The starting design was a helical minibinder of 65 residues, which lay across the strands and adjoining loops of its target, a DUF6303 family protein from Streptomyces (possibly a single domain of it).

Target sequence: MSRLEGPREFVAQLSVWEGCWRLYVVVLGSAERWPEFSFGRGLVVPSVQERSRALDRLGYVLADGARWEWSEDSEIPDDPGSPVLLIGSVRVCSRTEAAL

Starting binder sequence: QRRERFVEALRRAERAVEADDDDELAEVAEFLEAEYEKARKSGDPGIRFARPALLFFRRLLRRRQ

Modelled complex:
Amino acid sequence: MSRLEGPREFVAQLSVWEGCWRLYVVVLGSAERWPEFSFGRGLVVPSVQERSRALDRLGYVLADGARWEWSEDSEIPDDPGSPVLLIGSVRVCSRTEAAL
Amino acid sequence: QRRERFVEALRRAERAVEADDDDELAEVAEFLEAEYEKARKSGDPGIRFARPALLFFRRLLRRRQ
């Protein structure tokens, strides 16, 4: 599969696991662990600035024109009593490629 | 082993999106949900990789519906 010209884009997601917000970059097809940053314990949503700093530590920046989007999910979709999950997402690209 | 199966399922999902193949996406979704449930119930360490993948895939499916 050929790659498009210009910076390759990825999706970064933000969700709670084990009491912490976790920010990770989805790298489809990778056998290695996806880049991940874990915020401190607590359920307060990290600010946009905190998320940007975390992405920068992972080597990523927001793609041009990208904005954080939020969606709902359920831990166990078939269980109506399952807690609601909030998932943030945004398009990102490698910091090196973005500077070009 | 479980990690490799998840990676392959995500590759299948990527191809299915490009081909607009809803039947293939439904099969991948069924597989991922079952594998996540097994990992969660057994305390399998692989759940840490499986959960992020599943959350991404669920969002992908919702955008197509």
């Amino acid at each position: 599969m050929s790659r498009l010209e210009g910076p390759r884009e990825f999706v970064a997601q933000l969700s709670v696991w084990e009491g912490c917000w976790r920010l990770y970059v989805v790298v489809l097809g990778s056998a290695e662990r996806w880049p991940e940053f874990s915020f401190g314990r607590g359920l307060v949503v990290p600010s946009v600035q905190e998320r940007s700093r975390a992405l920068d530590r992972l080597g990523y920046v927001l793609a041009d024109g990208a904005r954080w989007e939020w969606s709902e999910d359920s831990e166990i979709p078939d269980d109506p009593g399952s807690p609601v999950l909030l998932i943030g997402s945004v398009r990102v690209c490698s910091r090196t490629e973005a500077a070009l | 082993q479980r990690r490799e199966r998840f990676v392959e399922a995500l590759r299948r999902a990527e191809r299915a999106v490009e081909a607009d193949d809803d039947d293939e996406l439904a099969e991948v979704a069924e597989f991922l949900e079952a594998e996540y449930e097994k990992a969660r119930k057994s305390g399998d360490p692989g759940i840490r990789f499986a959960r992020p993948a599943l959350l991404f895939f669920r969002r992908l499916l919702r955008r197509r519906q």

The binder's third helix supplied most of the interface. Its P52, A53, L55 and F56 rested on a largely nonpolar target surface that included V11, Y24, V26, W34 and I87, while its R48, R51, R58, R59, R62 and R63 paired with target acids. The first helix lay beside the target loop from L28 to W34, and the second reached the target's E75 and I76.

All structures here were predicted, and every verdict on binding was computed from them rather than measured. Each design made replacements in the best binder so far, called the incumbent, and was compared with it.

E14R+R59T left predicted affinity about the same. Binder R14 stayed against target L28 and added a hydrogen bond to its backbone. At binder position 59, threonine gave up arginine's salt bridge to target E69 and its hold on S89, but hydrogen-bonded to Q13 and touched I87. Gains and losses may have cancelled, and the starting design remained the incumbent.

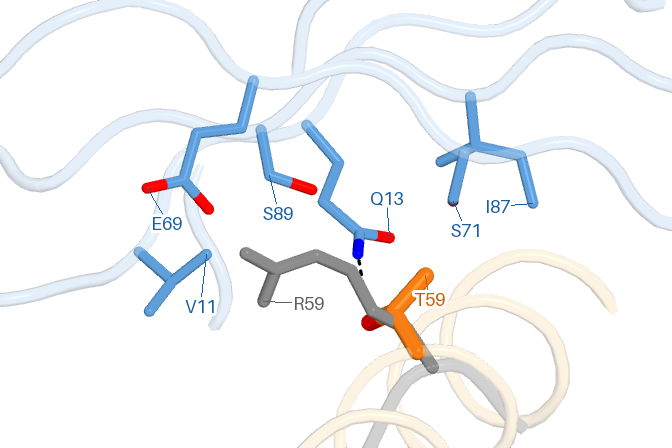
R59T near target Q13, E69, I87 and S89, with the old side chain in gray, the new one in orange and target residues in blue. Only one of the repeated predictions is pictured each time, with dashes for its possible hydrogen bonds; the discussion ignores those that don't recur across predictions.

A53T+R58K was predicted to be harmful, and the model could not place the binder reliably. In the incumbent, A53 sat against target W34, where a branched threonine might not fit, and R58 formed a salt bridge to target D73 and a hydrogen bond to the S74 backbone. Without a dependable structure, neither replacement could be singled out.

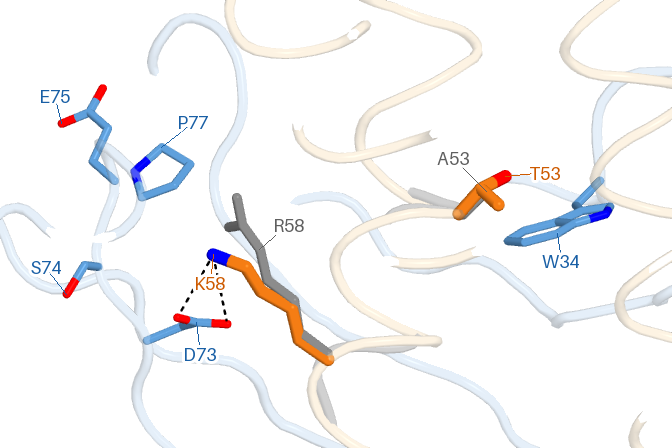
A53T and R58K near target W34, D73, S74 and P77.

E33A+L55A came out behind in the prediction. Binder E33 had only grazed target P77, but L55 had packed against target I87, which the short alanine scarcely reached. Binder R58 also lost its contacts with target S74 and P77. The missing leucine bulk seemed the likelier cause, and the pair was dropped.

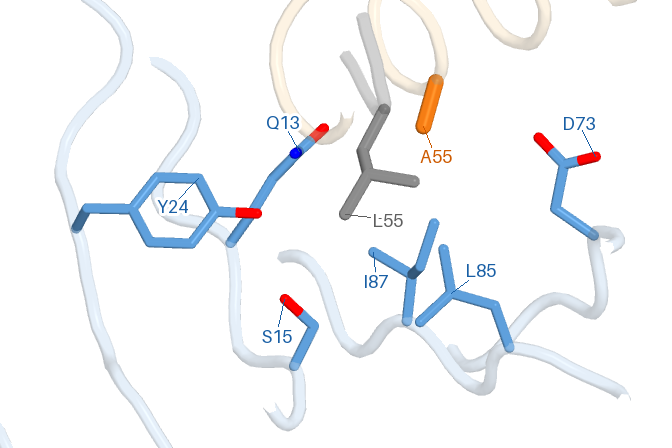
L55A near target D73, L85 and I87.

For R51L+F56M, the predicted effect was strongly negative, with no trustworthy binding position. Binder R51 had lain on target W17, hydrogen-bonded to the V16 backbone and paired with E75, and leucine could supply neither polar link. Methionine meanwhile replaced the binder's rigid ring over target V11, Q13, V26 and L28 with a flexible chain. Either loss could have mattered.

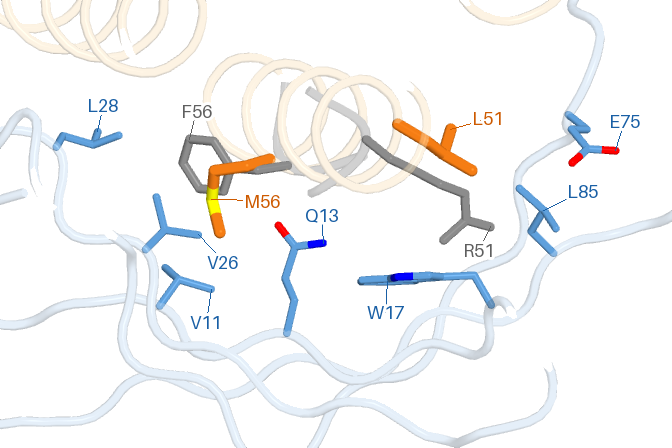
R51L and F56M near target V11, W17, V26, L28 and E75.

F56Y+R58E was computed to be highly unfavorable, and the binder's placement was again uncertain. Tyrosine only added a hydroxyl to the binder's ring, whereas glutamate reversed the charge that had paired with target D73. Repulsion between the acids was a plausible explanation, though it was not tested alone.

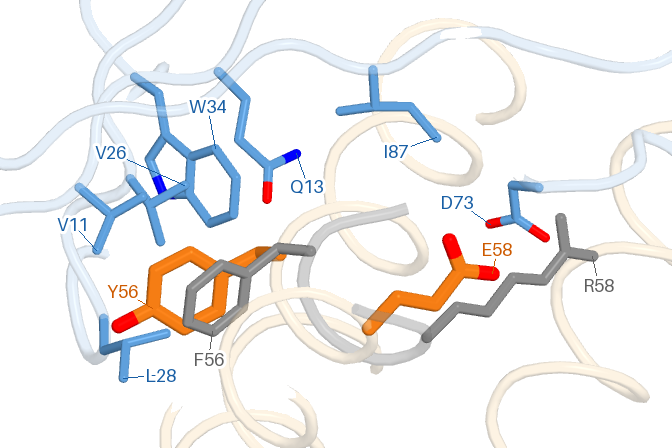
F56Y and R58E, laid onto the earlier design's pose, near target V11, V26, L28 and D73.

With V7F+R59Y, predicted affinity was higher. Binder V7 had touched target A31, and the larger phenylalanine reached S30 and W34. Binder Y59 abandoned the salt bridge to target E69, kept contact with S89 and extended onto V11. Binder L55 also gained target L85, although F56 slipped away from target Q13 and L28. The added rings probably covered nonpolar surface more fully, and this design became the incumbent.

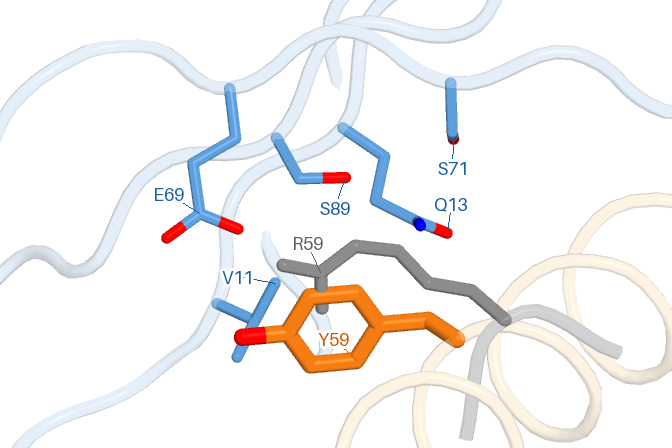
R59Y near target V11, E69 and S89.

P52Q+F56Y came out ahead in the prediction. Like the proline before it, binder Q52 packed on target Y24 and W34, but its amide also hydrogen-bonded to target E36. Binder Y56 retained target V11 and V26, while its backbone hydrogen-bonded to Q13. Elsewhere, binder F7 gained target L28 and binder F49 gained W34. Both replacements were carried forward. Since tyrosine was accommodated here, R58E looked more responsible for the earlier F56Y+R58E result.

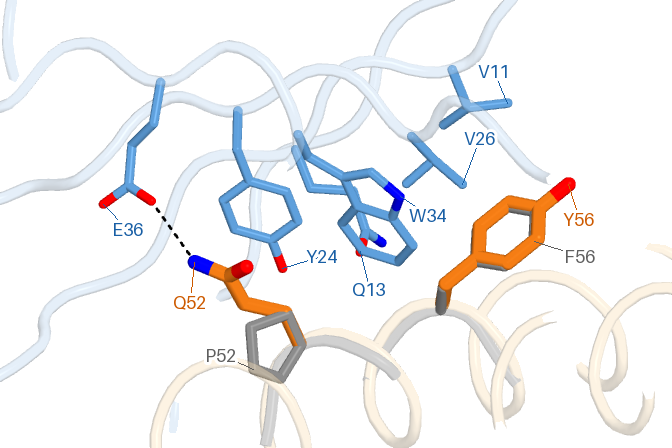
P52Q and F56Y near target V11, Q13, Y24, V26, W34 and E36.

R48N+Q52F fell far behind in the prediction. Binder N48 still touched target W17, and F52 packed on target R22, Y24 and W34. However, both the salt bridge from R48 and the hydrogen bond from Q52 to target E36 were gone, as was the salt bridge from binder R51 to target E75. The extra aromatic surface apparently could not compensate for leaving these acids without their partners.

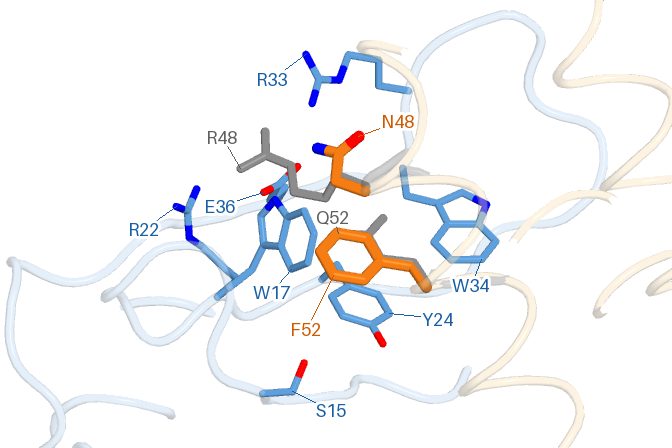
R48N and Q52F near target W17, R22, Y24, W34 and E36.

E33K+R48L was predicted to be harmless but no help. Binder K33 turned a like-charge approach to target D78 into a salt bridge. Binder L48 kept target W17 and removed a like-charge approach to R22, at the price of the salt bridge to E36. The incumbent stood. Arginine at position 48 thus seemed dispensable in this combination, which left binder Q52 in place as a partner for target E36.

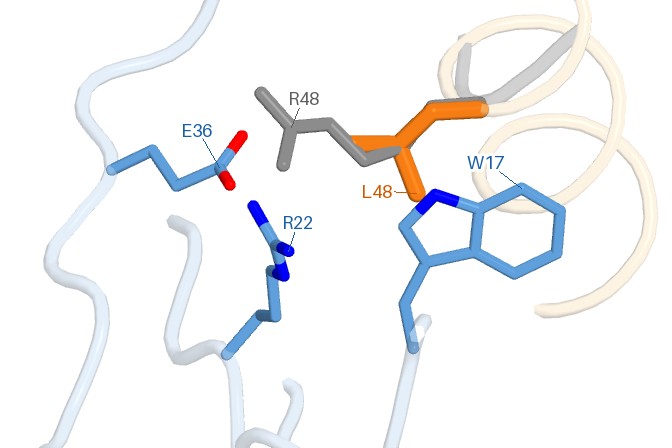
R48L near target W17, R22 and E36.

R3N+Y59V made no appreciable difference to predicted affinity. Binder R3 had lain against the similarly charged target R33, and asparagine instead hydrogen-bonded to the backbone of target E32. Binder V59 kept target S89 but lost V11. Relief at one site may have offset lost packing at the other, or neither mattered much. The pair was not retained.

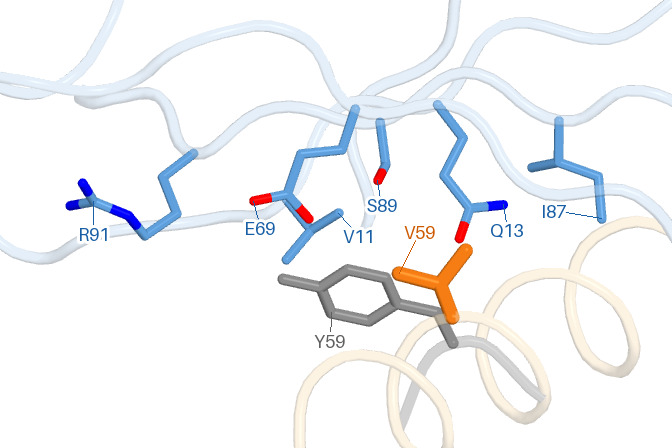
Y59V near target V11, Q13 and S89.

Y56F+Y59L lowered predicted affinity. Binder F56 made the same contacts as the tyrosine, while L59 only brushed target V11, Q13 and S89. Looser packing at position 59 might have contributed, but the smaller valine had been tolerated in the previous design, so size alone was no explanation. A cost from losing the hydroxyl at position 56 could not be excluded.

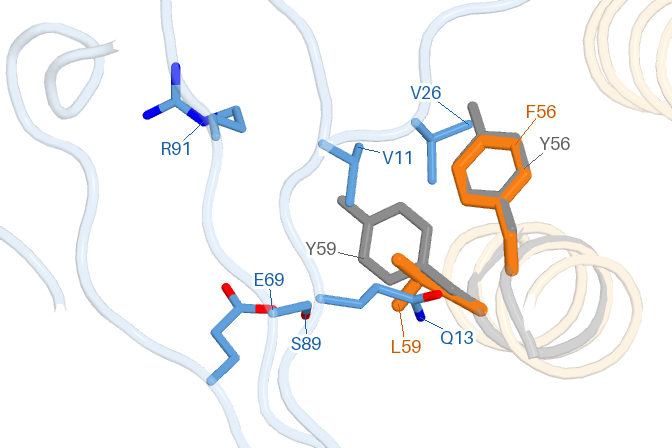
Y56F and Y59L near target V11, Q13, V26 and S89.

The predicted effect of L10W+R11Q was negative. Binder W10 packed on target L28 and W34 as leucine had, but Q11 lost arginine's packing on L28 and its hydrogen bond to that residue's backbone. Binder F7 also came away from target L28 and S30. A bulkier residue and a shorter neighbor may together have unsettled the first helix against this loop, and the incumbent was kept.

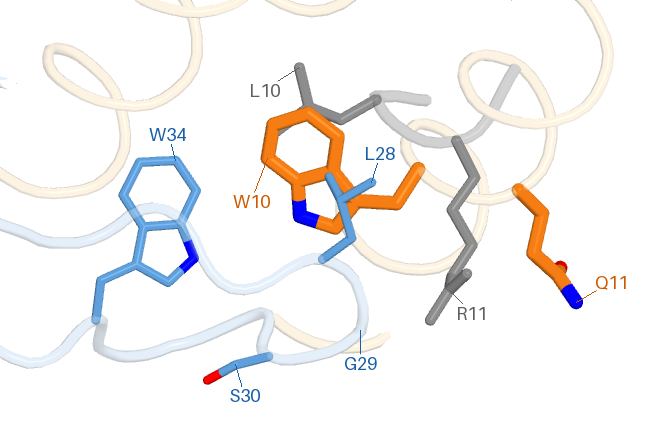
L10W and R11Q near target L28, G29, S30 and W34.

I47A+Q52R was computed to be favorable. Binder A47 still touched target W17 despite its smaller size. Binder R52 preserved the packing on target Y24 and W34 and exchanged the hydrogen bond to E36 for a salt bridge. Arginine plausibly suited this site because its long chain could lie along the rings and deliver a positive charge to the acid. Binder R51 also gained a hydrogen bond to target S15. The two replacements, whose shares could not be separated, entered the new incumbent.

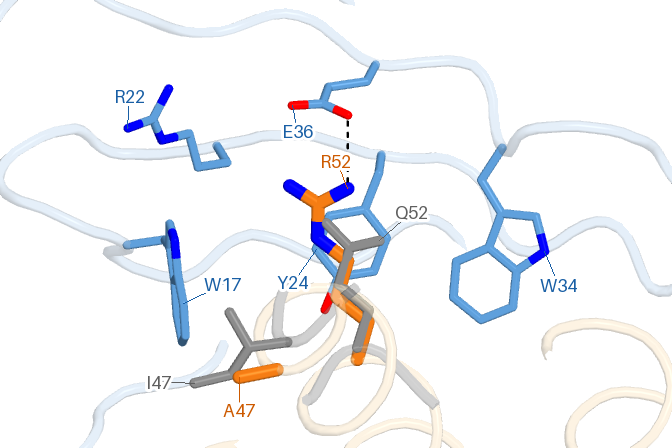
I47A and Q52R near target W17, Y24, W34 and E36.

With L10E+R58K, predicted affinity was much lower. Binder L10 had packed on target L28 and W34, whereas glutamate lay against S30 and A31, hydrogen-bonding to the A31 backbone. Binder F7 lost L28 and W34 as well. Binder K58 kept the salt bridge to target D73, though with less packing. A charge at position 10 had probably disrupted the nonpolar cluster.

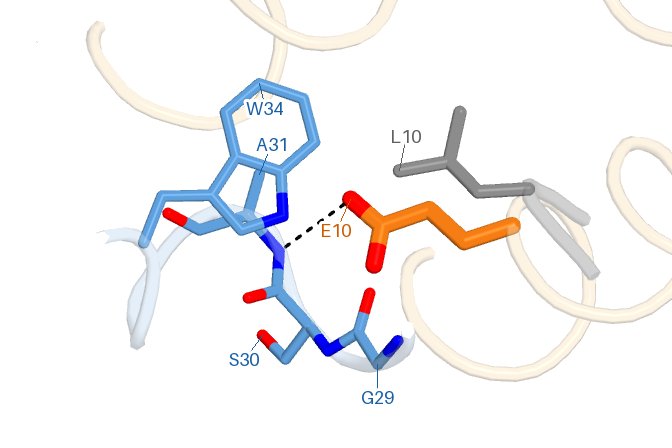
L10E near target S30, A31 and W34, with the old binder laid onto the new pose.

L10E+R63K was likewise predicted to be very harmful. Binder K63 preserved the salt bridge to target E69, while E10 again left target L28 and W34 for S30 and A31, and binder F7 lost target L28 and G29. A second large decline beside a different conservative replacement pointed to L10E as the main cause. Its new backbone hydrogen bonds seemed a poor substitute for leucine's packing.

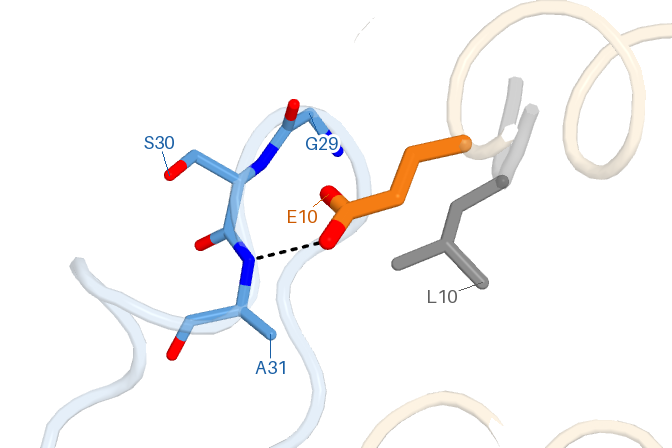
L10E near target G29, S30 and A31, with the old binder laid onto the new pose.

For R51E+R52V, the predicted effect was strongly negative. Binder E51 hardly reached target W17 and L85 and had none of arginine's links to S15, V16 and E75. Binder V52 still packed on target Y24 and W34 but could not pair with E36. The design had removed two positive partners of target acids and introduced an acid of its own, which probably accounted for the decline.

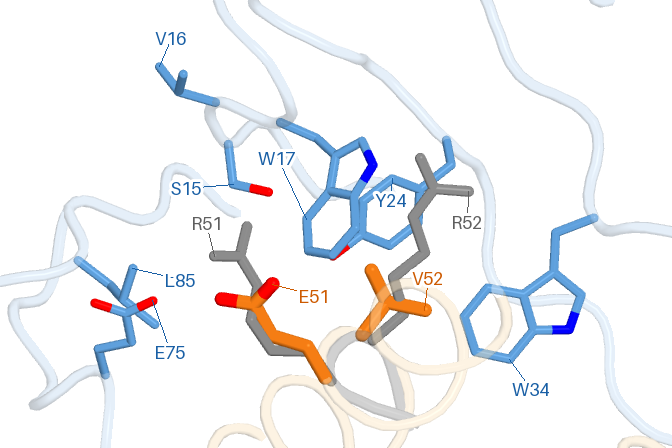
R51E and R52V near target S15, W17, Y24, W34, E36 and E75.

E37K+R51K came out behind in the prediction. Binder K37 touched target P77, where glutamate had made no lasting contact. Binder K51 reproduced most of arginine's interactions, including the salt bridge to target E75, but missed the hydrogen bond to S15, and binder L55 lost target L85. Charge alone may have been insufficient, since arginine's flat guanidinium group can donate hydrogen bonds in more directions than lysine's amine.

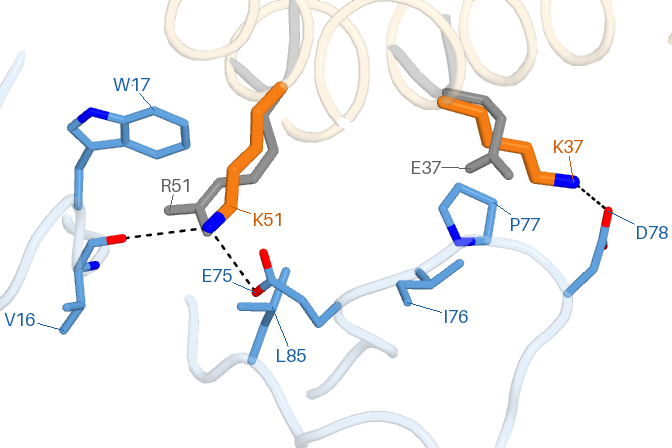
E37K and R51K near target V16, W17, E75, P77 and L85.

L10M+R51Y was computed to be highly unfavorable. Binder M10 retained target L28 and W34. Binder Y51 packed on target W17 and L85 but made no polar link to S15, V16 or E75, and binder L55 again lost L85. As with the other replacements of R51, an incomplete polar network was the likely cost, although methionine could have contributed.

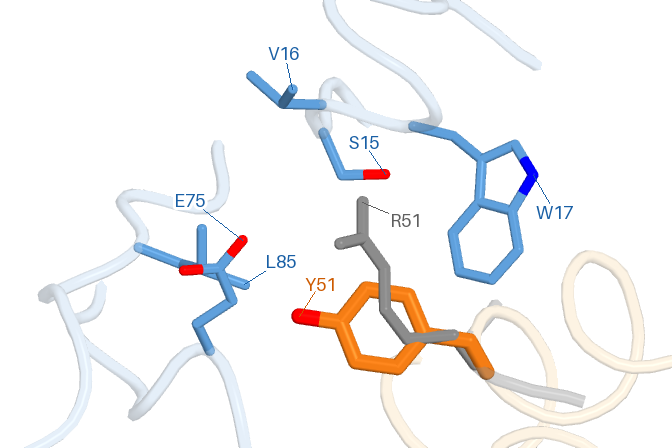
R51Y near target S15, V16, W17, E75 and L85.

The best design overall was therefore the incumbent established by I47A+Q52R. It differed from the start by V7F+I47A+P52R+F56Y+R59Y, had a confidently modelled interface and came out far ahead of the starting design in the prediction.

Final binder sequence: QRRERFFEALRRAERAVEADDDDELAEVAEFLEAEYEKARKSGDPGARFARRALLYFRYLLRRRQ

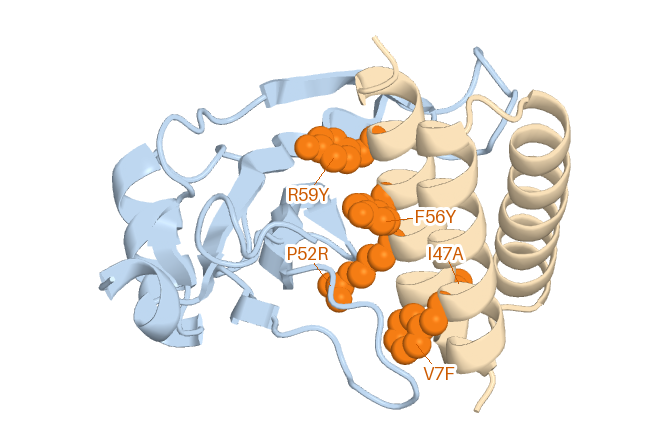
The final complex, with the target in pale blue, the binder in pale orange and the side chains that differ from the start as orange spheres.

For this target, the predictions favored nonpolar packing bordered by well-placed positive charges, although every replacement was tried in a pair and individual roles remained inferences. On the binder's third helix, they favored arginine at 51, spanning target S15, V16, W17 and E75, and at 52 a long polar or basic residue that could lie on target Y24 and W34 while reaching E36. Leucine at 55 covered target L85 and I87, tyrosine at 56 covered V11 and V26, and arginine at 58 paired with D73. On the first helix, the preferred arrangement was phenylalanine at 7 and leucine at 10 against target L28 and W34, with R11 alongside.

Binder positions 3, 33, 47, 48 and 59 appeared more flexible, and removing like-charge approaches at the rim brought no net predicted gain. The predictions argued against acids at binder positions 10, 51 and 58, against any tested substitute for R51, against trimming L55 to alanine, and against leaving target E36 without a polar partner.